# Designing a minibinder against a MafG-like transcription factor

A histidine sits among leucine, alanine and lysine side chains on a helix near the C-terminal end of our target. The protein is transcription factor MafG-like isoform X1 from Centruroides, and the sequence shown may be just one domain of it.

Target sequence: MRDRREIGWKLDIGNDMKSKQDGKMDWKHLPLPSYQQEKDDSSLDGFTLDESRRITDEQLTTLSVRDLNKLLKSGGYNRDVITKMKQRRRTLKNRGYAASCRNKRMEQKDGLEMSKGKILDDIRRLQEENSKIKREIDEVQQNFRKLKAHADMNNIKIPLDLEETMKSIFA

Starting binder, 67 residues in three helices: MDEELKEEVEELKEKVKELIKSGKPDEAFIQLLEALKEILKSGSPDFKELVIPVFELLYEVIEKASS

Structure prediction before any mutation:
């Protein structure tokens, strides 16, 4: 079937591209945020000191809220210092963790949109190239038909095997 | 443009002239058809520019063979 398909990257794809089916894309060759790969989101908090599987790692940002509160109470700090330390923890975690997550999400989003844009541009370019090649093949096919008619008018016979070869190339 | 195929077409042009001059337009015709086949099978993206002179020579050979 397949029509006389005009040119075929399509199908010959059959073998080459098809055998590349394993060719699912390995995401590693994309400019993907590598962070996501080694990351583990929920288990990020995997060194929470106590309950529920949540852990942080630095003095202000690594302790659980409970442990931090215990540390602040036992230290005898006045209320202003405690407030500033909690604010600093929130700032550091928000800048370190949420900003890191936000930056990584931003980088992932930007990287994915860029890759999507490149892929869409490639698809358009390949589609235009296919259309151009199709038109050029149609022109060659028309010229071959004119040649055949001209040869018939002059009683010159084109070898049948060559005709079938040309028909196969155009199919 | 594929410069090697372009050179082959130019060499073919001279060979066709010699074949016609020697009274062998049938051989010229066959060689032109084989060249056309080779260009189309090569998958060259510039095949149109390569086949145009081959078609022109084919028309000339047919005209001379019929006269």
């Amino acid at each position: 079937m397949r029509d006389r398909r005009e040119i075929g990257w399509k199908l010959d794809i059959g073998n080459d591209m098809k055998s590349k089916q394993d060719g699912k894309m390995d995401w590693k060759h994309l400019p993907l945020p590598s962070y996501q790969q080694e990351k583990d989101d929920s288990s990020l908090d995997g060194f929470t000191l106590d309950e529920s599987r949540r852990i942080t790692d630095e003095q202000l940002t690594t302790l659980s809220v409970r442990d931090l509160n215990k540390l602040l109470k036992s230290g005898g700090y006045n209320r202003d210092v405690i407030t500033k330390m909690k604010q600093r923890r929130r700032t550091l975690k928000n800048r370190g963790y949420a900003a890191s997550c936000r930056n990584k999400r931003m980088e992932q989003k930007d990287g994915l949109e860029m890759s999507k844009g490149k892929i869409l541009d490639d698809i358009r370019r390949l589609q235009e190239e296919n259309s151009k090649i199709k038109r050029e093949i149609d022109e060659v096919q028309q010229n071959f038909r004119k040649l055949k008619a001209h040869a018939d008018m002059n009683n010159i016979k084109i070898p049948l095997d060559l005709e079938e070869t040309m028909k196969s190339i155009f199919a | 443009m594929d410069e090697e195929l372009k050179e082959e077409v130019e060499e073919l042009k001279e060979k066709v002239k010699e074949l016609i001059k020697s009274g062998k337009p049938d051989e010229a015709f066959i060689q032109l058809l084989e060249a056309l086949k080779e260009i189309l099978k090569s998958g060259s993206p510039d095949f149109k520019e390569l086949v145009i002179p081959v078609f022109e020579l084919l028309y000339e050979v047919i005209e001379k063979a019929s006269s």

Nothing here has been tested at the bench: all structures and binding effects come from a model. Each design is compared with the parent sequence, meaning the best one so far. At the outset, the model cannot place the binder on the target with confidence.

## Y59→S/I62→Q

Q: What happens when two bulky residues on binder helix 3 become polar?

A: The pair is predicted to be deleterious. Serine removes an aromatic ring, and glutamine replaces a branched hydrocarbon with an amide. Losing nonpolar surface may be the cost, but neither sequence docks reliably, so contacts cannot confirm this. The parent sequence stays.

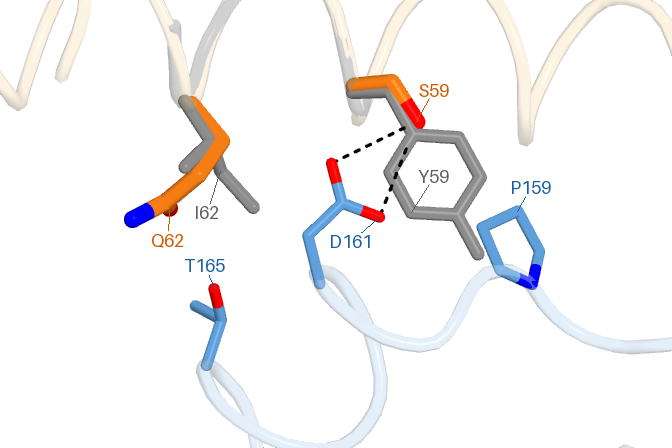
Y59→S/I62→Q near target P159, D161 and T165, with the old binder laid onto the new pose; in close-ups, old side chains are gray, new ones orange and target residues blue. The close-ups each come from a single predicted structure, whose polar contacts are dashed; the text counts only contacts that most of the models share.

## L58→V/E63→H

Q: How does helix 3 fare with a shorter hydrophobe and a histidine in place of an acid?

A: This design is expected to be a weaker binder. Valine favors helices less than leucine does, and histidine gives up a negative charge. The placement is still uncertain, leaving no contacts to explain the loss, and both changes are dropped.

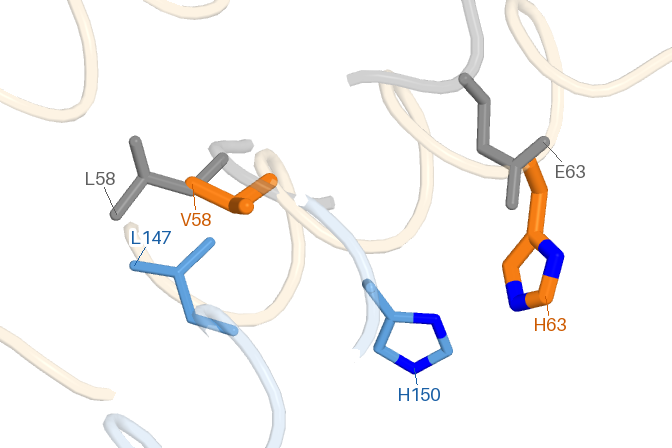
L58→V/E63→H, shown with target L147 and H150.

## Y59→F/E63→D

Q: What follows from removing a hydroxyl at binder position 59 and shortening the acid at 63?

A: Predicted affinity increases greatly. The binder now takes up a well-defined position. Its F59 rests against target K146, L147 and H150, while its D63 hydrogen-bonds to H150.

A plain phenyl ring plausibly suits the leucine and the hydrocarbon stem of the lysine, and a short carboxylate can accept a hydrogen bond from histidine. Because the changes arrive together, neither can take the credit alone. Both enter the parent sequence.

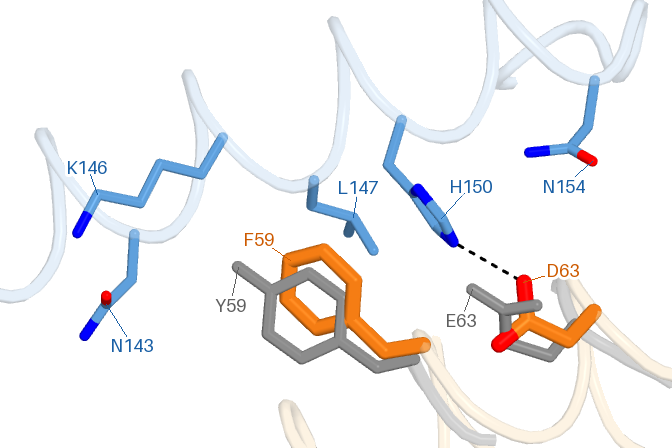
Y59→F/E63→D, shown with target N143, K146, L147, H150 and N154.

## L33→S

Q: What does a small polar residue do in place of this leucine on binder helix 2?

A: The change is predicted to be beneficial. Binder L33 presses against target P159 and L162, whereas serine only grazes them. Other binder residues gain contacts: F29 with target P159, L36 with L162, and K37 with D161. Binder L40, however, loses target V140.

One reading is that a smaller side chain lets helix 2 settle more comfortably against the target's loop and the helix after it. S33 is carried forward.

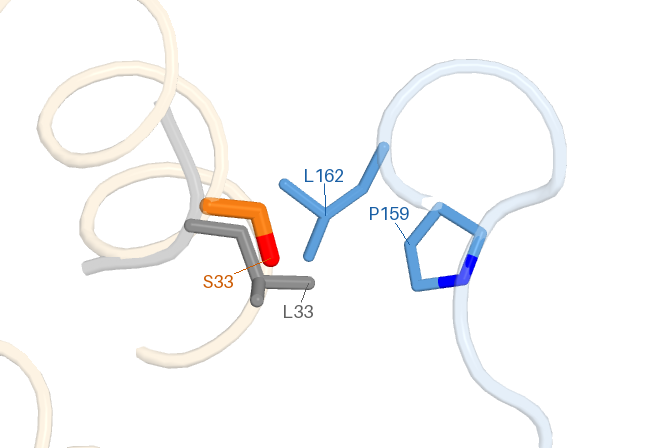
L33→S beside target P159 and L162.

## S33→T/I62→V

Q: What if the binder gains a methyl group at 33 and loses one at 62?

A: The pair is predicted to be neutral. T33 makes fuller contact with target P159 and L162 than serine does. V62 keeps target H150, A151, N154 and I156 but no longer reaches L147, and binder L40 loses target M166. Both changes may be harmless, or their effects may cancel. Neither is kept.

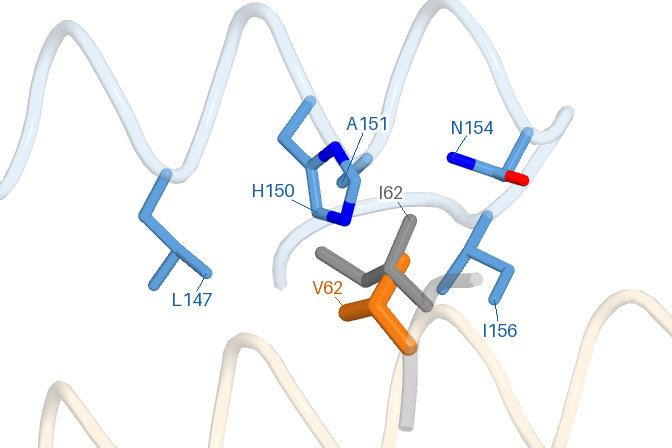
The I62→V change among target L147, H150, A151, N154 and I156.

## K37→I

Q: How does a branched hydrophobe compare with lysine at binder position 37?

A: Predicted affinity is about the same. Both side chains lie against target D161, L162 and T165. Isoleucine gives up the salt bridge to D161, but a close approach between that aspartate and binder E34, also negative, disappears too. Losing an attraction and a repulsion together may balance out. The parent sequence retains K37.

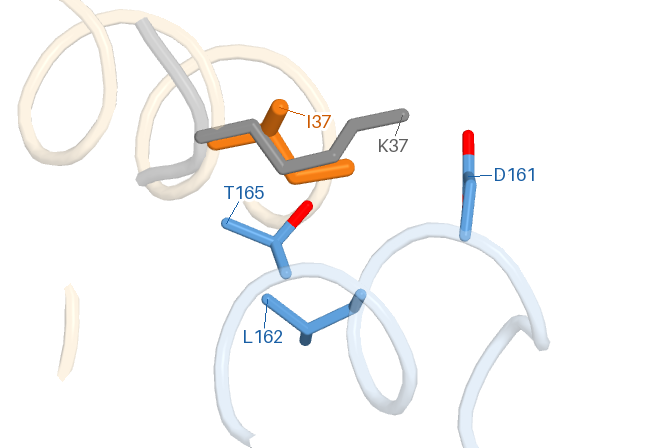
K37→I beside target D161, L162 and T165.

## S66→A

Q: Does the hydroxyl near the binder's C-terminus matter?

A: The model finds little difference without it. Binder S66 touches target N154 and hydrogen-bonds to it, while alanine keeps only the touch. A bond at the end of a helix probably competes with water and adds little. Serine stays.

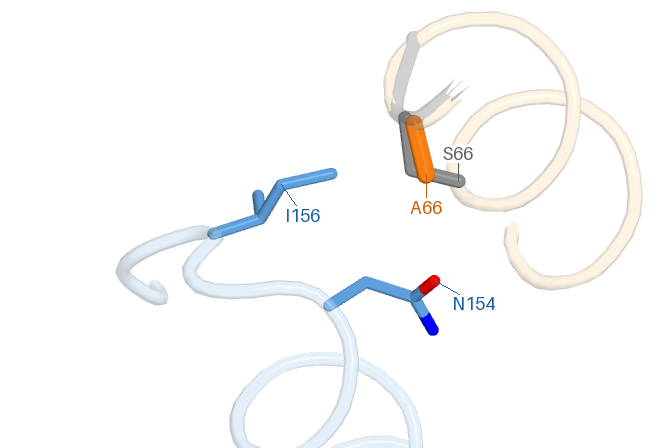
S66→A near target N154 and I156.

## L36→R

Q: What is the effect of a long, charged side chain at binder position 36?

A: The result is a large predicted loss. Binder L36 sits against target L162, and with arginine there the model can no longer settle on a complex. The likely reason is that a charged group is costly to bury where two leucines meet. The change is discarded.

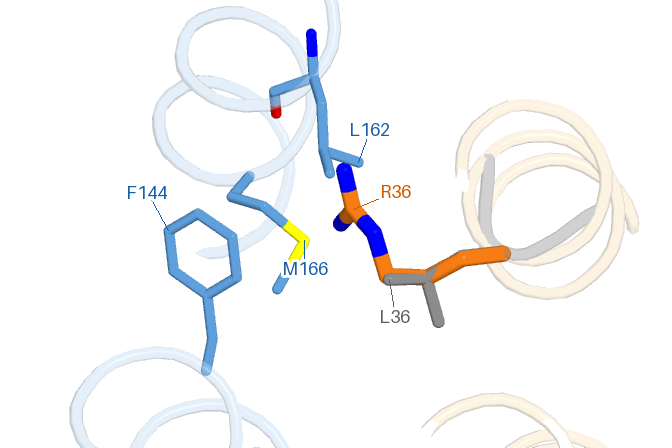
L36→R laid onto the earlier design's pose, with target F144, L162 and M166.

## K48→L/V51→L

Q: What do two leucines do near the start of binder helix 3?

A: Together they are predicted to be neutral. Binder K48 touches target E136 and forms a salt bridge with E139; leucine touches both but cannot pair with a charge. L51 meets target V140 more fully than valine does. Added nonpolar contact may offset the lost bridge, though the two effects are not separated. The parent sequence is unchanged.

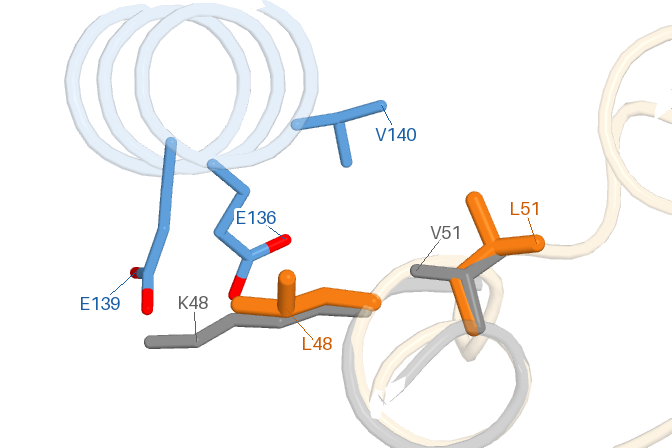
K48→L/V51→L, shown with target E136, E139 and V140.

## F47→D

Q: How does an acid compare with the aromatic ring at binder position 47?

A: The design is less likely to bind, by the model. Binder F47 covers target E136, I137 and V140. Aspartate holds no lasting contact, and its neighbor K48 loses target E136. A short negative side chain seems a poor match for two hydrophobes and a glutamate, so F47 remains.

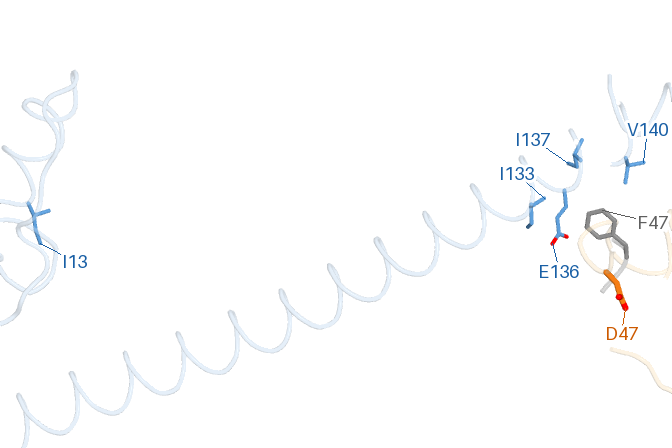
F47→D, shown with target I13, I133, E136, I137 and V140.

## K37→I/L58→M

Q: What happens when isoleucine at binder position 37 is combined with methionine at 58?

A: The combination gives a predicted gain. I37 again keeps target D161, L162 and T165, while the salt bridge and binder E34's close approach to D161 both go. M58 touches target L147, as leucine does. Binder F29 gains target I158 and S33 firms up against P159, while binder L40 loses M166 and I62 loses L147.

K37→I alone is predicted to be neutral on this same parent sequence, which points to M58, either by itself or in concert with I37. Its flexible, unbranched chain may allow a better fit. Both changes are carried forward.

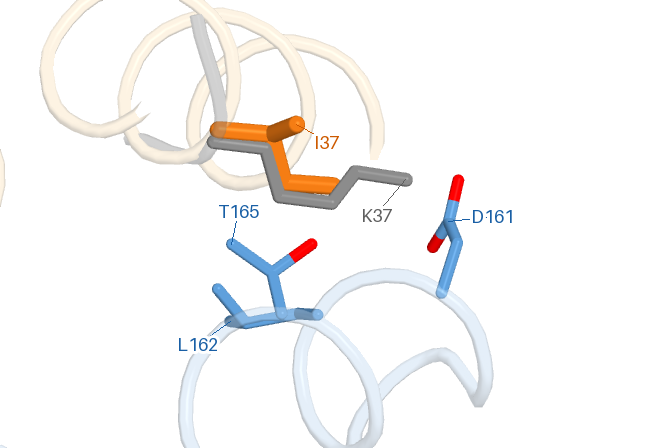
The K37→I change beside target D161, L162 and T165, with the old binder laid onto the new pose.

## V51→S

Q: What does serine do in place of valine at binder position 51?

A: This design is expected to be a stronger binder. Either residue only brushes target V140, but binder K48 now reaches V140 as well. The smaller side chain may make room for its neighbor, although the contacts do not fully explain the gain. S51 joins the parent sequence.

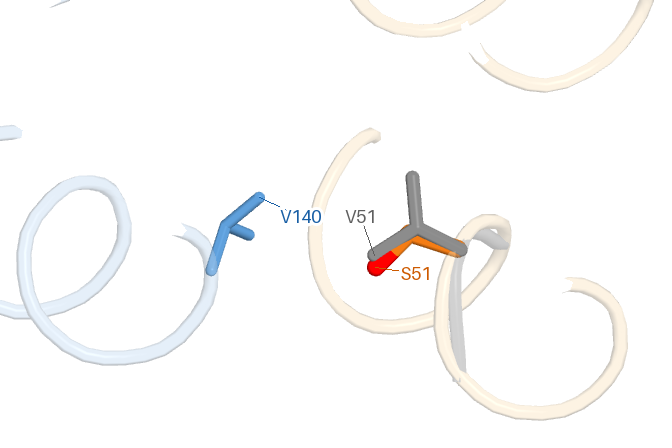
V51→S near target V140, with the old binder laid onto the new pose.

## F47→L

Q: How does an aliphatic side chain compare with the ring at binder position 47?

A: Predicted affinity decreases. Leucine keeps target V140 but lets go of E136 and I137, and binder K48 loses V140. Taken with the aspartate result, this suggests that the position needs the reach and broad face of a ring as well as nonpolar character. Phenylalanine stays.

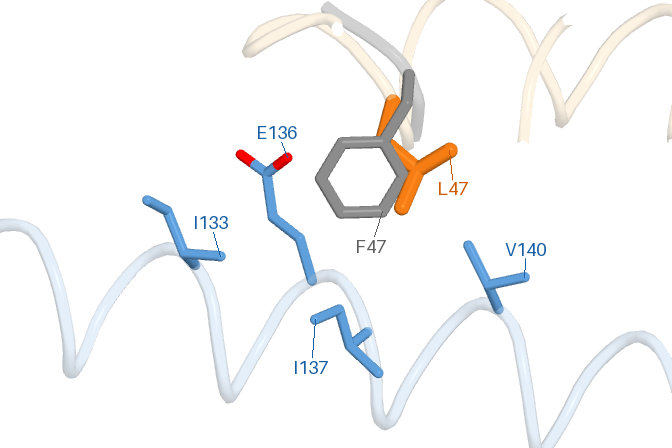
F47→L, shown with target I133, E136, I137 and V140.

## E38→D

Q: What comes of shortening this acid on binder helix 2?

A: The change is predicted to be neutral. Neither residue has a persistent contact with the target, and the charge is preserved, so the interface probably feels little difference. E38 is retained.

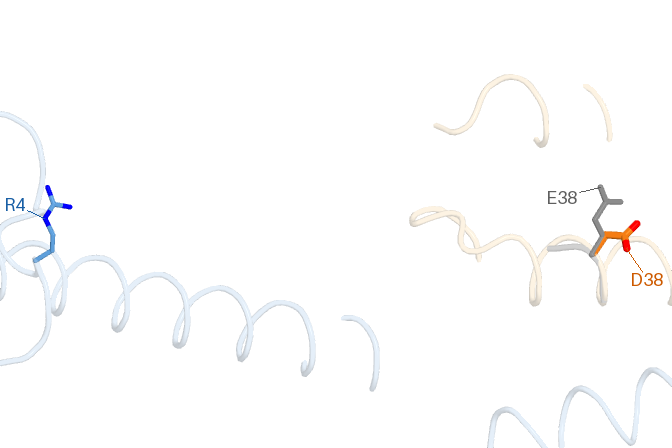
E38→D, shown with target R4.

## E8→I

Q: What if an acid on binder helix 1 becomes a hydrophobe?

A: Predicted affinity hardly moves. Position 8 makes no regular contact with the target in either form, so the added nonpolar surface apparently finds no partner. The change is not adopted.

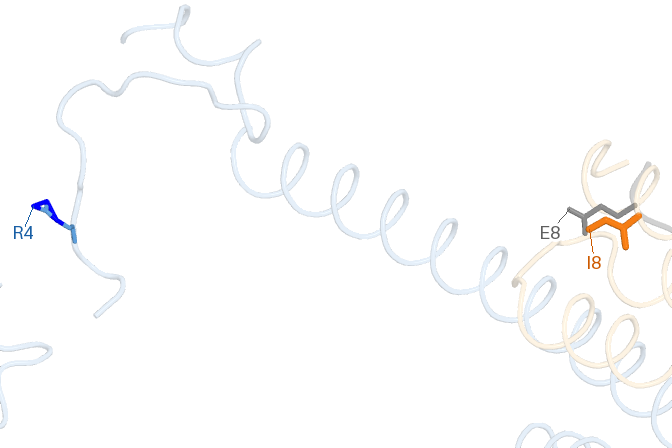
E8→I, shown with target R4.

## K41→E

Q: How does reversing the charge at binder position 41 play out?

A: The design is about as likely to bind, by the model. Lysine leans on target T165, whereas glutamate hydrogen-bonds to it. Threonine is uncharged and offers both a methyl and a hydroxyl, which may explain why either partner serves. K41 stays.

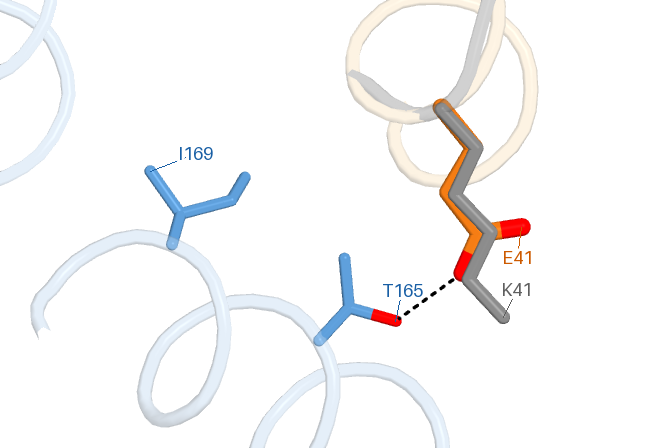
K41→E near target T165 and I169.

## The best design

The best sequence is the one reached with V51→S. It carries L33→S/K37→I/V51→S/L58→M/Y59→F/E63→D, has a confidently modelled interface, and is expected to be a much stronger binder than the start.

Final binder: MDEELKEEVEELKEKVKELIKSGKPDEAFIQLSEALIEILKSGSPDFKELSIPVFELMFEVIDKASS

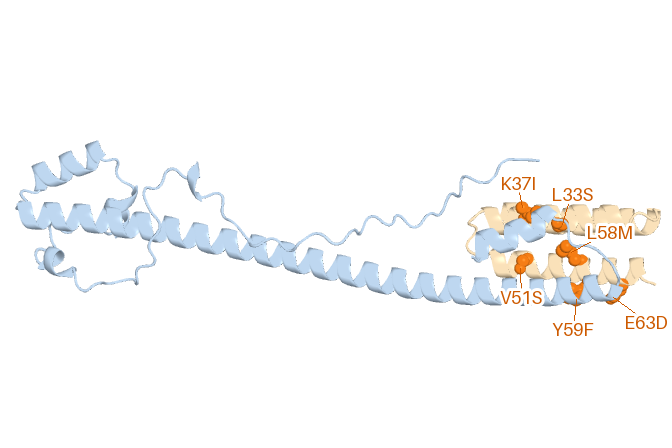
The whole final complex, with the target pale blue, the binder pale orange and the side chains that differ from the start as orange spheres.

## What this target wants from a binder

The predictions favor a largely nonpolar face on binder helix 3, running along the target from E136 to I156. Binder F47 covers target I137 and V140, and does better than leucine or aspartate. Binder F55, never varied, spans target V140, N143, F144 and L147. Binder M58 and F59 meet target L147, and I62 sits by A151 and I156. Target H150 is served by the favored pairing of a phenyl ring at binder position 59 and a short acid at 63.

Binder helix 2 covers the target from I158 to I169 with the hydrophobic F29, L36, I37 and L40. At binder positions 33 and 51, the model prefers a small serine to the original hydrophobe, so more bulk is not always better.

The polar contacts of binder K41, K48 and S66 appear replaceable, and the changes at 8 and 38 make little predicted difference. The predictions argue against arginine facing target L162 from binder position 36, giving up the ring at 47, and making 59 and 62 polar together.